A nanobody against a ferric uptake regulation protein

A tyrosine on an early helix is the landmark of this site on the ferric uptake regulation protein from Lichenihabitantaceae. Leucines and other small or nonpolar residues surround it.

Target sequence: MEPGAGRPKLPKNYRLIYGVLCAQAEGHHAAASEIHAAARQLQPGIGYSTVYRALDRLRDLGLVLEVRLPGSASALYEPARPGHAHFHCVECGCVEDVDYSLPVTDLSALAQRYRIEIDSVVTTFNGFCDRCRSGRTEGSA

Starting nanobody: EVQLVESGGGLVQAGESLRLSCAASGSLDDLVAMGWYRQPPGKQREGVAAILVTGLPTYAESVKGRFAISKANAKNTVYLQMNSLRPEDTAVYYCKVHKIWGAYWGQGTQVTVSS

A model of the two together, with the target as the first chain:
């Protein structure tokens, strides 16, 4: 779905879930349990099934990103935004936002070369965070 | 579209208070949240406070207990009451409106806190 006019209107509960994500500190990744707890403060009867259905729909519309990391007990969620990627530490599991997007010219060249239409891009860098890489070089307790 | 008009910035001494306001107009049917961001000198823009359309406020840890966000629904206006200001609160403060399909920024208002 291209950005712009003609976008579907969402049910009230789905707008609530999206608002909870948008109101969180920028760069925060939220588990579904955290989203549910925050949403319940506004609508005490809201169930987990409603939260997951909302997240699924919001992800399908490109409004929310789902991040699945090795070693994580659950998926994390955040609002989609341009110019943004993720770093994942393979040792401690921390996730950080990275201010990066593939250049449009690179995307156009790939689409032409492989004769594909690129609808969305997700970028993740895997490695070792400052704390984990420093601990690996010293070895002291 | 959405238009935002910010006001209330200025120069104050540490420990004093300021109140920022942001009036929103235009198409607000799918509004989900309103909030304040700030950009300190030489730093990236950071979130300060947000309020859901239903009234639930959230705050950055650095301002919790000092700042209060509130909303006047009849006027589509959000306020940021900033108490016990510190020099590190010095920044350009921006209003942001979150809709399902888009986000809109105000022009920014300067807050300067002298020691």
């Amino acid at each position: 779905m291209e950005p712009g006019a003609g976008r579907p209107k969402l049910p009230k509960n789905y707008r609530l879930i999206y608002g909870v994500l948008c109101a969180q500190a920028e760069g925060h990744h939220a588990a579904a349990s955290e989203i549910h707890a925050a949403a319940r403060q506004l609508q005490p009867g809201i169930g987990y099934s409603t939260v997951y259905r909302a997240l699924d729909r919001l992800r399908d519309l490109g409004l929310v990103l789902e991040v699945r990391l090795p070693g994580s007990a659950s998926a994390l969620y955040e609002p989609a935004r341009p110019g943004h990627a993720h770093f994942h530490c393979v040792e401690c599991g921390c996730v950080e936002d990275v201010d990066y997007s593939l250049p449009v010219t690179d995307l156009s060249a790939l689409a032409q070369r492989y004769r594909i239409e690129i609808d969305s891009v997700v970028t993740t860098f895997n490695g070792f965070c400052d704390r984990c890489r420093s601990g690996r070089t010293e070895g002291s307790a | 579209e959405v238009q935002l008009v910010e006001s209330g910035g200025g120069l104050v001494q540490a420990g004093e208070s300021l109140r920022l306001s942001c009036a929103a107009s235009g198409s607000l049917d799918d509004l989900v949240a309103m909030g304040w961001y700030r950009q300190p000198p030489g730093k990236q823009r950071e979130g300060v406070a947000a309020i859901l359309v239903t009234g639930l406020p959230t705050y950055a840890e650095s301002v919790k207990g000092r700042f209060a966000i509130s909303k006047a629904n009849a006027k589509n206006t959000v306020y940021l009451q900033m108490n016990s200001l510190r020099p590190e609160d010095t920044a350009v403060y921006y209003c942001k409106v979150h809709k399902i399909w888009g986000a809109y920024w105000g022009q920014g208002t300067q807050v300067t806190v002298s020691s």

All structures are computed, and every statement about binding is a prediction drawn from a modeled interface, with nothing measured. Numbering is sequential along each chain, not by an antibody scheme.

At the start, the binder's Val32 in CDR1 rests on target Tyr18 and Gly19. CDR2 covers target Gly19, Val20, Ala23 and Leu42, while CDR3 reaches from Cys22 across Tyr18 to Arg7, Pro8, Leu61 and Leu63. Mutations are always in the binder, and each trial modifies the incumbent, the best design so far.

Trial 1. Threonine 54 to glutamate, in CDR2, replaces a residue that only grazes target Leu42. Predicted affinity is much higher, and this design becomes the incumbent. Glu54 lies against target Leu16 and Leu42, and binder Leu56 picks up target Gln41, although binder Leu52 loses Ala23 and Trp101 loses a hydrogen bond to the target's Pro8 backbone. The longer side chain may lay its methylenes on the leucines while keeping its carboxylate in water.

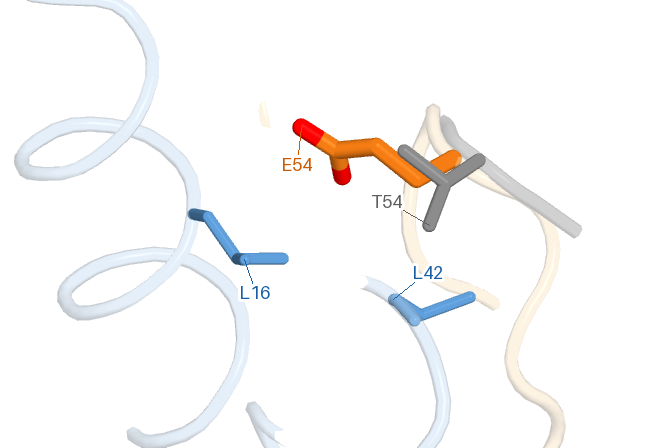
Threonine 54 to glutamate beside target Leu16 and Leu42, with the old side chain gray, the new one orange and target residues blue. Here and below, any dashes link polar atoms that lie close in one sampled model; the text counts only contacts that most of the models share.

Trial 2. Leucine 52 to threonine comes with isoleucine 100 to leucine. Leu52 touches target Gly19 and Val20, and Ile100, in CDR3, touches Leu10, Arg15 and Tyr18. The pair is predicted to bind more tightly and is carried forward. Thr52 keeps only Val20, Leu100 trades Arg15 for Leu63, and binder Thr58 loses its hydrogen bond to the target's Ala23 backbone. Either side chain may fit better, but their contributions cannot be separated.

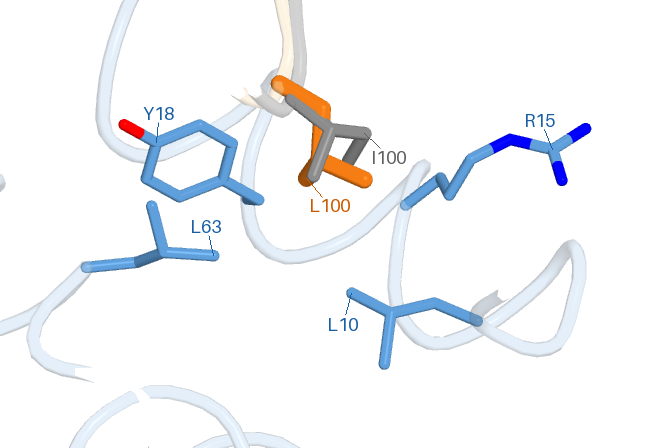
Isoleucine 100 to leucine among target Leu10, Arg15, Tyr18 and Leu63.

Trial 3. Leucine 100 to tyrosine puts a ring where the leucine meets target Leu10, Tyr18 and Leu63. The result is expected to be a weaker binder, so Leu100 stays. Tyr100 gains a backbone hydrogen bond to target Tyr18 but loses Leu63, and neighboring Trp101 comes away from target Pro8 and Leu61. The bulky ring probably disturbs the seating of the loop.

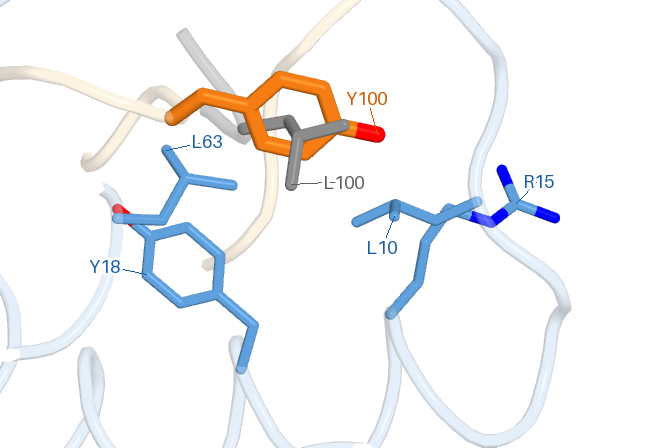
Leucine 100 to tyrosine, with target Leu10, Arg15, Tyr18 and Leu63.

Trial 4. Glutamate 54 to serine shortens the residue spanning target Leu16 and Leu42. Predicted affinity is much lower, and the incumbent stands. Ser54 touches only Leu42. Lost reach, lost charge or both could be responsible.

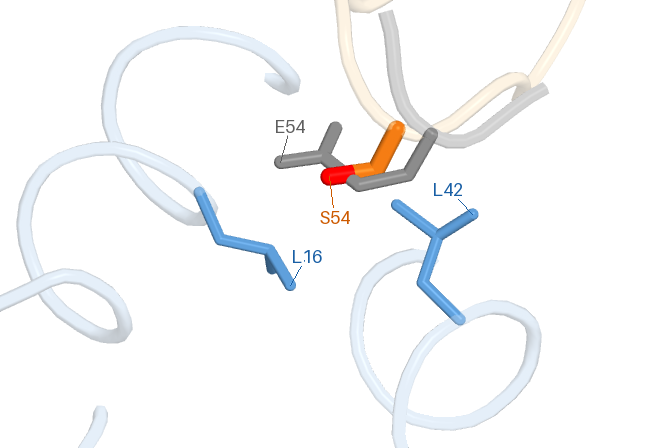
Glutamate 54 to serine near target Leu16 and Leu42.

Trial 5. Glycine 102 to serine alters a CDR3 position with no lasting hold on the target. Predicted affinity is about the same, and the mutation is not kept. Serine makes no consistent contact either, which likely explains the indifference.

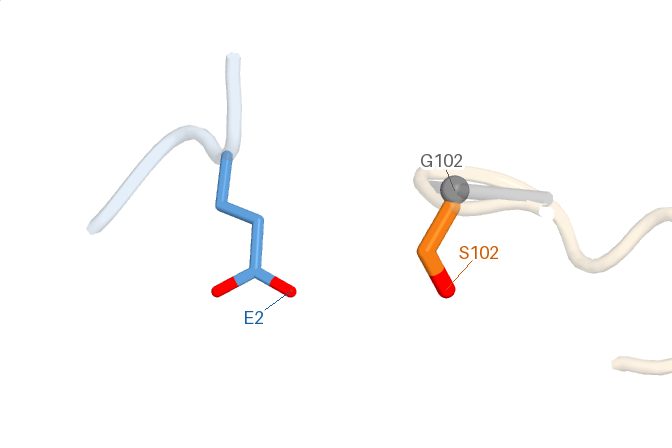
Glycine 102 to serine, with target Glu2.

Trial 6. Alanine 33 to valine, in CDR1, accompanies threonine 52 to serine. Ala33 brushes target Gly19, Cys22 and Ala23, while Thr52 rests on Val20. This design is predicted to bind much more weakly and is dropped. Val33 presses more fully on those same residues, but Ser52 leaves Val20 and merely skims Leu42, and binder Leu56 loses target Ala38. Valine may hold the helix away, or threonine's methyl group may be missed.

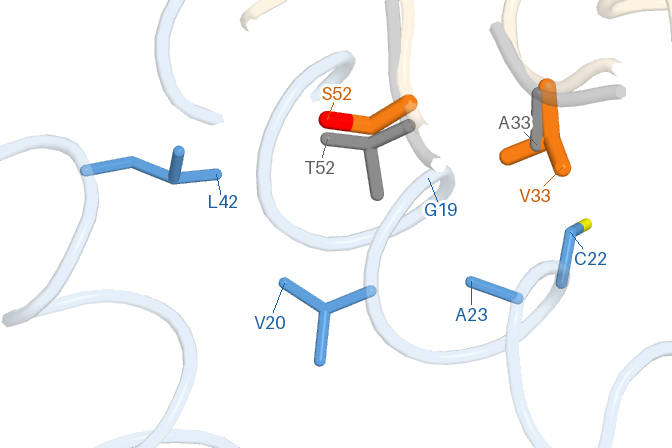
Alanine 33 to valine and threonine 52 to serine, with target Gly19, Val20, Cys22, Ala23 and Leu42.

Trial 7. Leucine 100 to lysine brings a charge to the residue nestled among target Leu10, Tyr18 and Leu63. A much weaker binder is expected, and the incumbent is unchanged. The model cannot place Lys100 reliably, so its contacts are unknown. A positive charge plausibly suits neither this nonpolar patch nor the target's nearby Arg7 and Arg15.

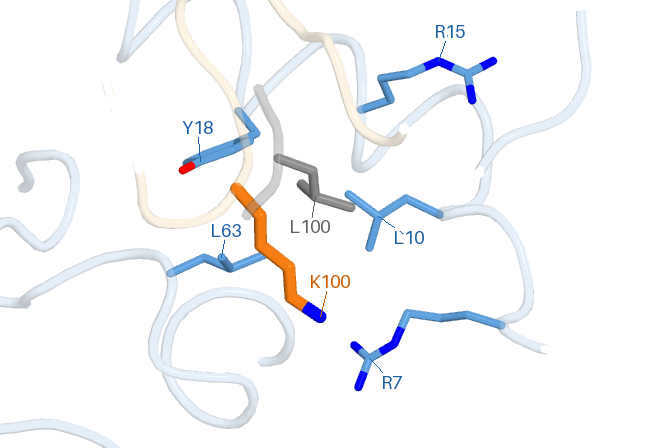
Leucine 100 to lysine, with target Arg7, Leu10, Arg15, Tyr18 and Leu63.

Trial 8. Threonine 58 to asparagine, in CDR2, is paired with histidine 98 to tyrosine, in CDR3. Thr58 lightly touches target Ala23 and Gln24, while His98 lies against Cys22 and hydrogen-bonds to its backbone. Predicted affinity hardly moves, and neither mutation is adopted. Asn58 stays peripheral, adding a faint touch on Ala25, and Tyr98 keeps the Cys22 contact without the hydrogen bond. Both may be neutral, or they may cancel.

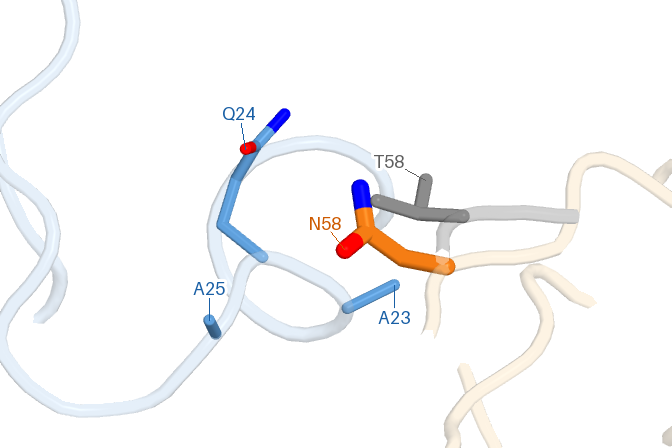
Threonine 58 to asparagine beside target Ala23, Gln24 and Ala25.

Trial 9. Histidine 98 to tyrosine now appears alone, replacing the ring that touches and hydrogen-bonds to target Cys22. The design is predicted to bind about as tightly as the incumbent, which remains. Tyrosine again covers Cys22 without the bond, suggesting that either ring serves and that Asn58 made little difference in trial 8.

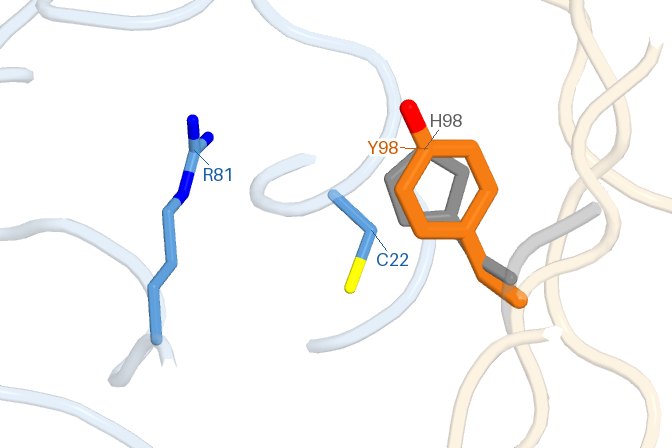
Histidine 98 to tyrosine, with target Cys22 and Arg81.

Trial 10. Glutamate 54 to valine and leucine 100 to phenylalanine change the contacts with target Leu16 and Leu42 and with Leu10, Tyr18 and Leu63, respectively. Predicted affinity is far lower, so both are discarded. Neither new residue settles into a dependable position. Losing glutamate and adding a ring both echo earlier setbacks, but the cost cannot be assigned to one.

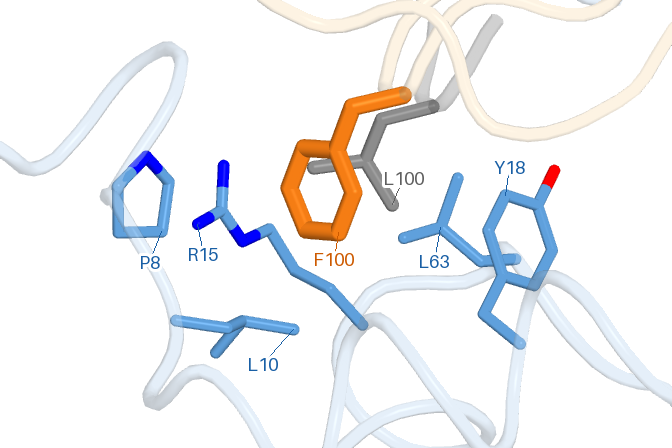
Leucine 100 to phenylalanine, with target Pro8, Leu10, Arg15, Tyr18 and Leu63.

Trial 11. Histidine 98 to tyrosine returns with lysine 99 to leucine. His98 holds target Cys22, and Lys99 only skims Tyr18. An equally strong binder is expected, more or less, and the incumbent stays. Tyr98 keeps Cys22, Leu99 remains marginal, and the binder's framework Tyr37 loses target Glu26. Position 99 seems too lightly engaged for a greasier side chain to help.

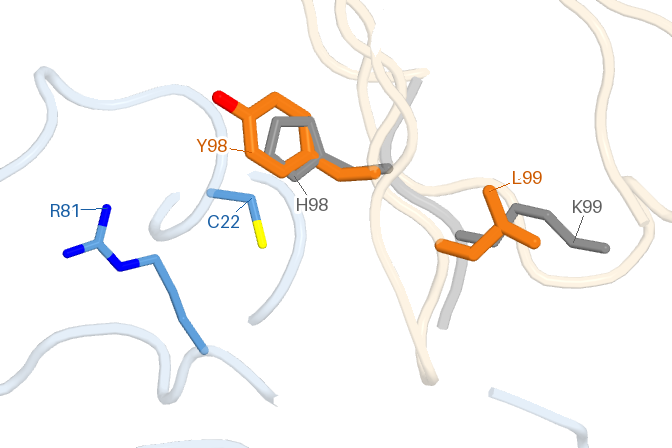
Histidine 98 to tyrosine and lysine 99 to leucine, with target Cys22 and Arg81.

Trial 12. Alanine 103 to aspartate adds a charge at a CDR3 position lacking any regular target contact. Predicted affinity is essentially unchanged, and Ala103 is retained. Asp103 also stays clear of the target, where its charge probably matters little. Elsewhere, binder Thr58 settles on target Ala23 and Tyr37 loses Glu26.

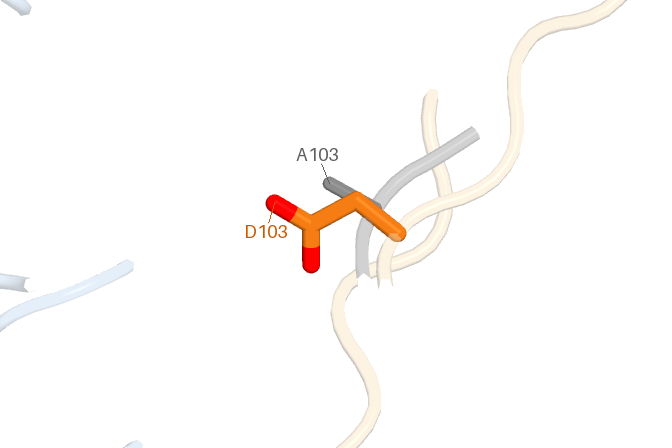
Alanine 103 to aspartate, with no target residue close enough to draw.

Trial 13. Leucine 100 to serine removes most of the side chain touching target Leu10, Tyr18 and Leu63. The design is predicted to bind about as well, and it does not displace the incumbent. Ser100 keeps only Leu10, but binder Val32 gains target Arg15 and Trp101 regains its hydrogen bond to the Pro8 backbone. These adjustments may compensate, so filling this patch appears less important than avoiding bulk or positive charge.

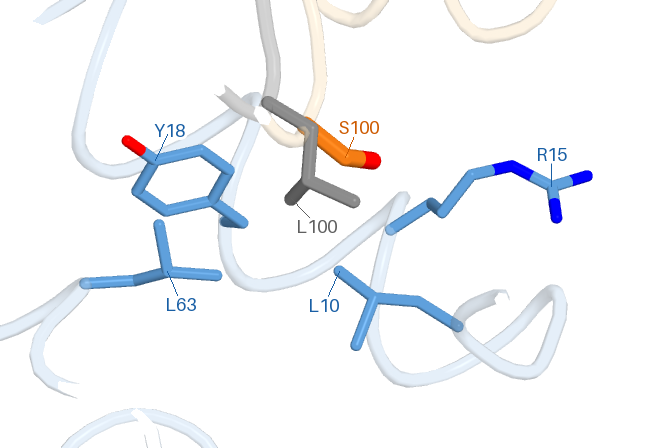
Leucine 100 to serine among target Leu10, Arg15, Tyr18 and Leu63.

Trial 14. Valine 32 to alanine joins leucine 100 to tyrosine. Val32 covers target Tyr18 and Gly19, and Leu100 meets Leu10, Tyr18 and Leu63. The combination is expected to be a much weaker binder and is set aside. Ala32 loses Gly19 and Tyr100 exchanges Leu63 for Arg15, while binder Ala33 gains target Cys22 and Trp101 gains Asp119. Tyrosine alone cost less in trial 3, so trimming the valine probably adds to the loss.

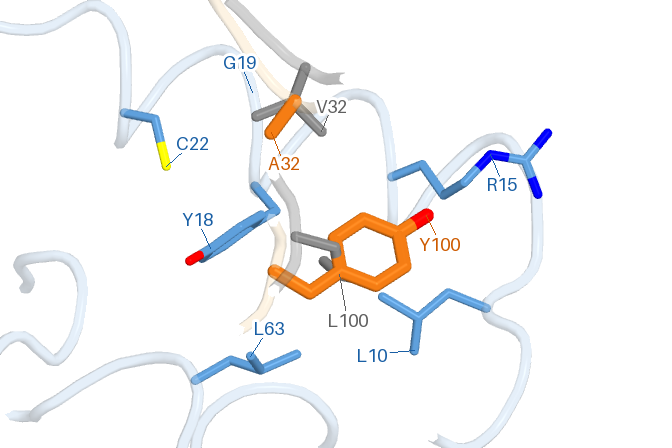
Leucine 100 to tyrosine and valine 32 to alanine, with target Leu10, Arg15, Tyr18, Gly19, Cys22 and Leu63.

Trial 15. Glutamate 54 to isoleucine makes the residue against target Leu16 and Leu42 wholly nonpolar. Predicted affinity is much lower, and glutamate stays. Ile54 touches both leucines, and binder Thr58 even recovers its hydrogen bond to the target's Ala23 backbone, so the contacts do not explain the drop. Glutamate's charge or unbranched shape may matter, as threonine, valine and isoleucine all branch near the backbone.

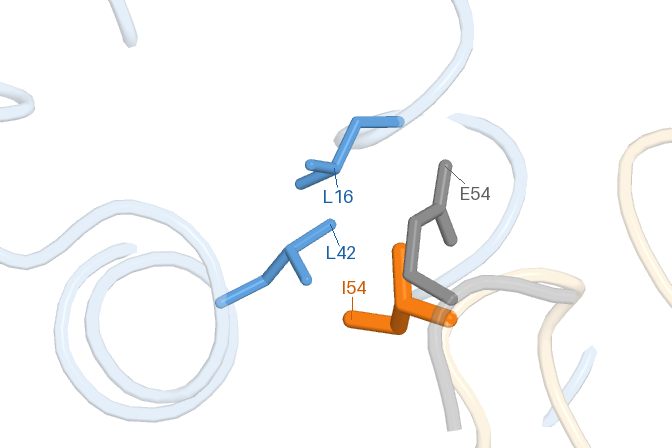
Glutamate 54 to isoleucine beside target Leu16 and Leu42.

Trial 16. Valine 32 to isoleucine and alanine 50 to isoleucine enlarge the CDR1 residue on target Tyr18 and Gly19 and the CDR2 residue on Ala23. The design is predicted to bind more weakly and is not kept. Ile32 trades Gly19 for Arg15, while Ile50 still touches only Ala23. Either might crowd the helix.

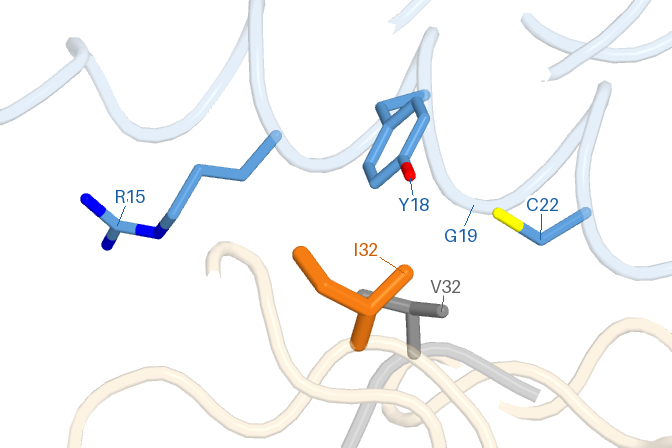
Valine 32 to isoleucine, with target Arg15, Tyr18, Gly19 and Cys22.

The best design overall comes from trial 2 and carries Thr52, Glu54 and Leu100. It is predicted to bind much more tightly than the starting nanobody, with moderate confidence in the modeled interface.

Final nanobody: EVQLVESGGGLVQAGESLRLSCAASGSLDDLVAMGWYRQPPGKQREGVAAITVEGLPTYAESVKGRFAISKANAKNTVYLQMNSLRPEDTAVYYCKVHKLWGAYWGQGTQVTVSS

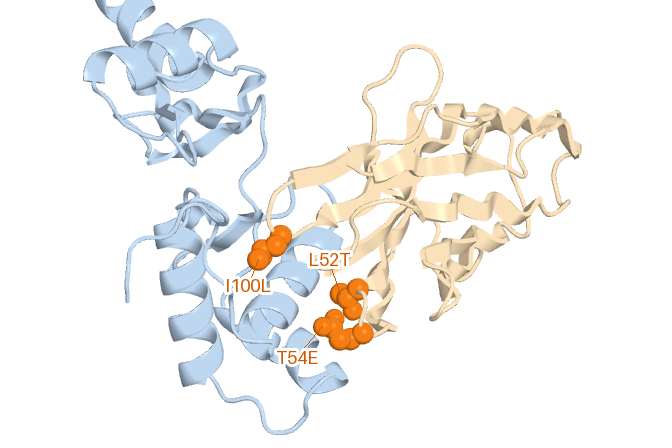
The final complex, with the target pale blue, the binder pale orange and side chains that differ from the start as orange spheres.

Against this target, the predictions most clearly favor glutamate at binder position 54, over target Leu16 and Leu42. Threonine, serine and isoleucine all fare far worse there. At position 100, beside target Leu10, Tyr18 and Leu63, they favor a modest, uncharged side chain such as leucine or serine, and disfavor tyrosine, lysine and possibly phenylalanine.

Along the target helix from Tyr18 to Ala23, they favor the compact binder residues Val32, Ala33, Ala50 and Thr52, though that evidence comes only from paired mutations. Position 98 accepts histidine or tyrosine against target Cys22. Binder Trp101, on target Arg7, Pro8, Leu61 and Leu63, and Leu56, on Ala38, Gln41 and Leu42, make broad contacts but are never varied. The substitutions tried at 58, 99, 102 and 103 bring no predicted gain, and extra bulk or nonpolar surface is no dependable route to tighter predicted binding.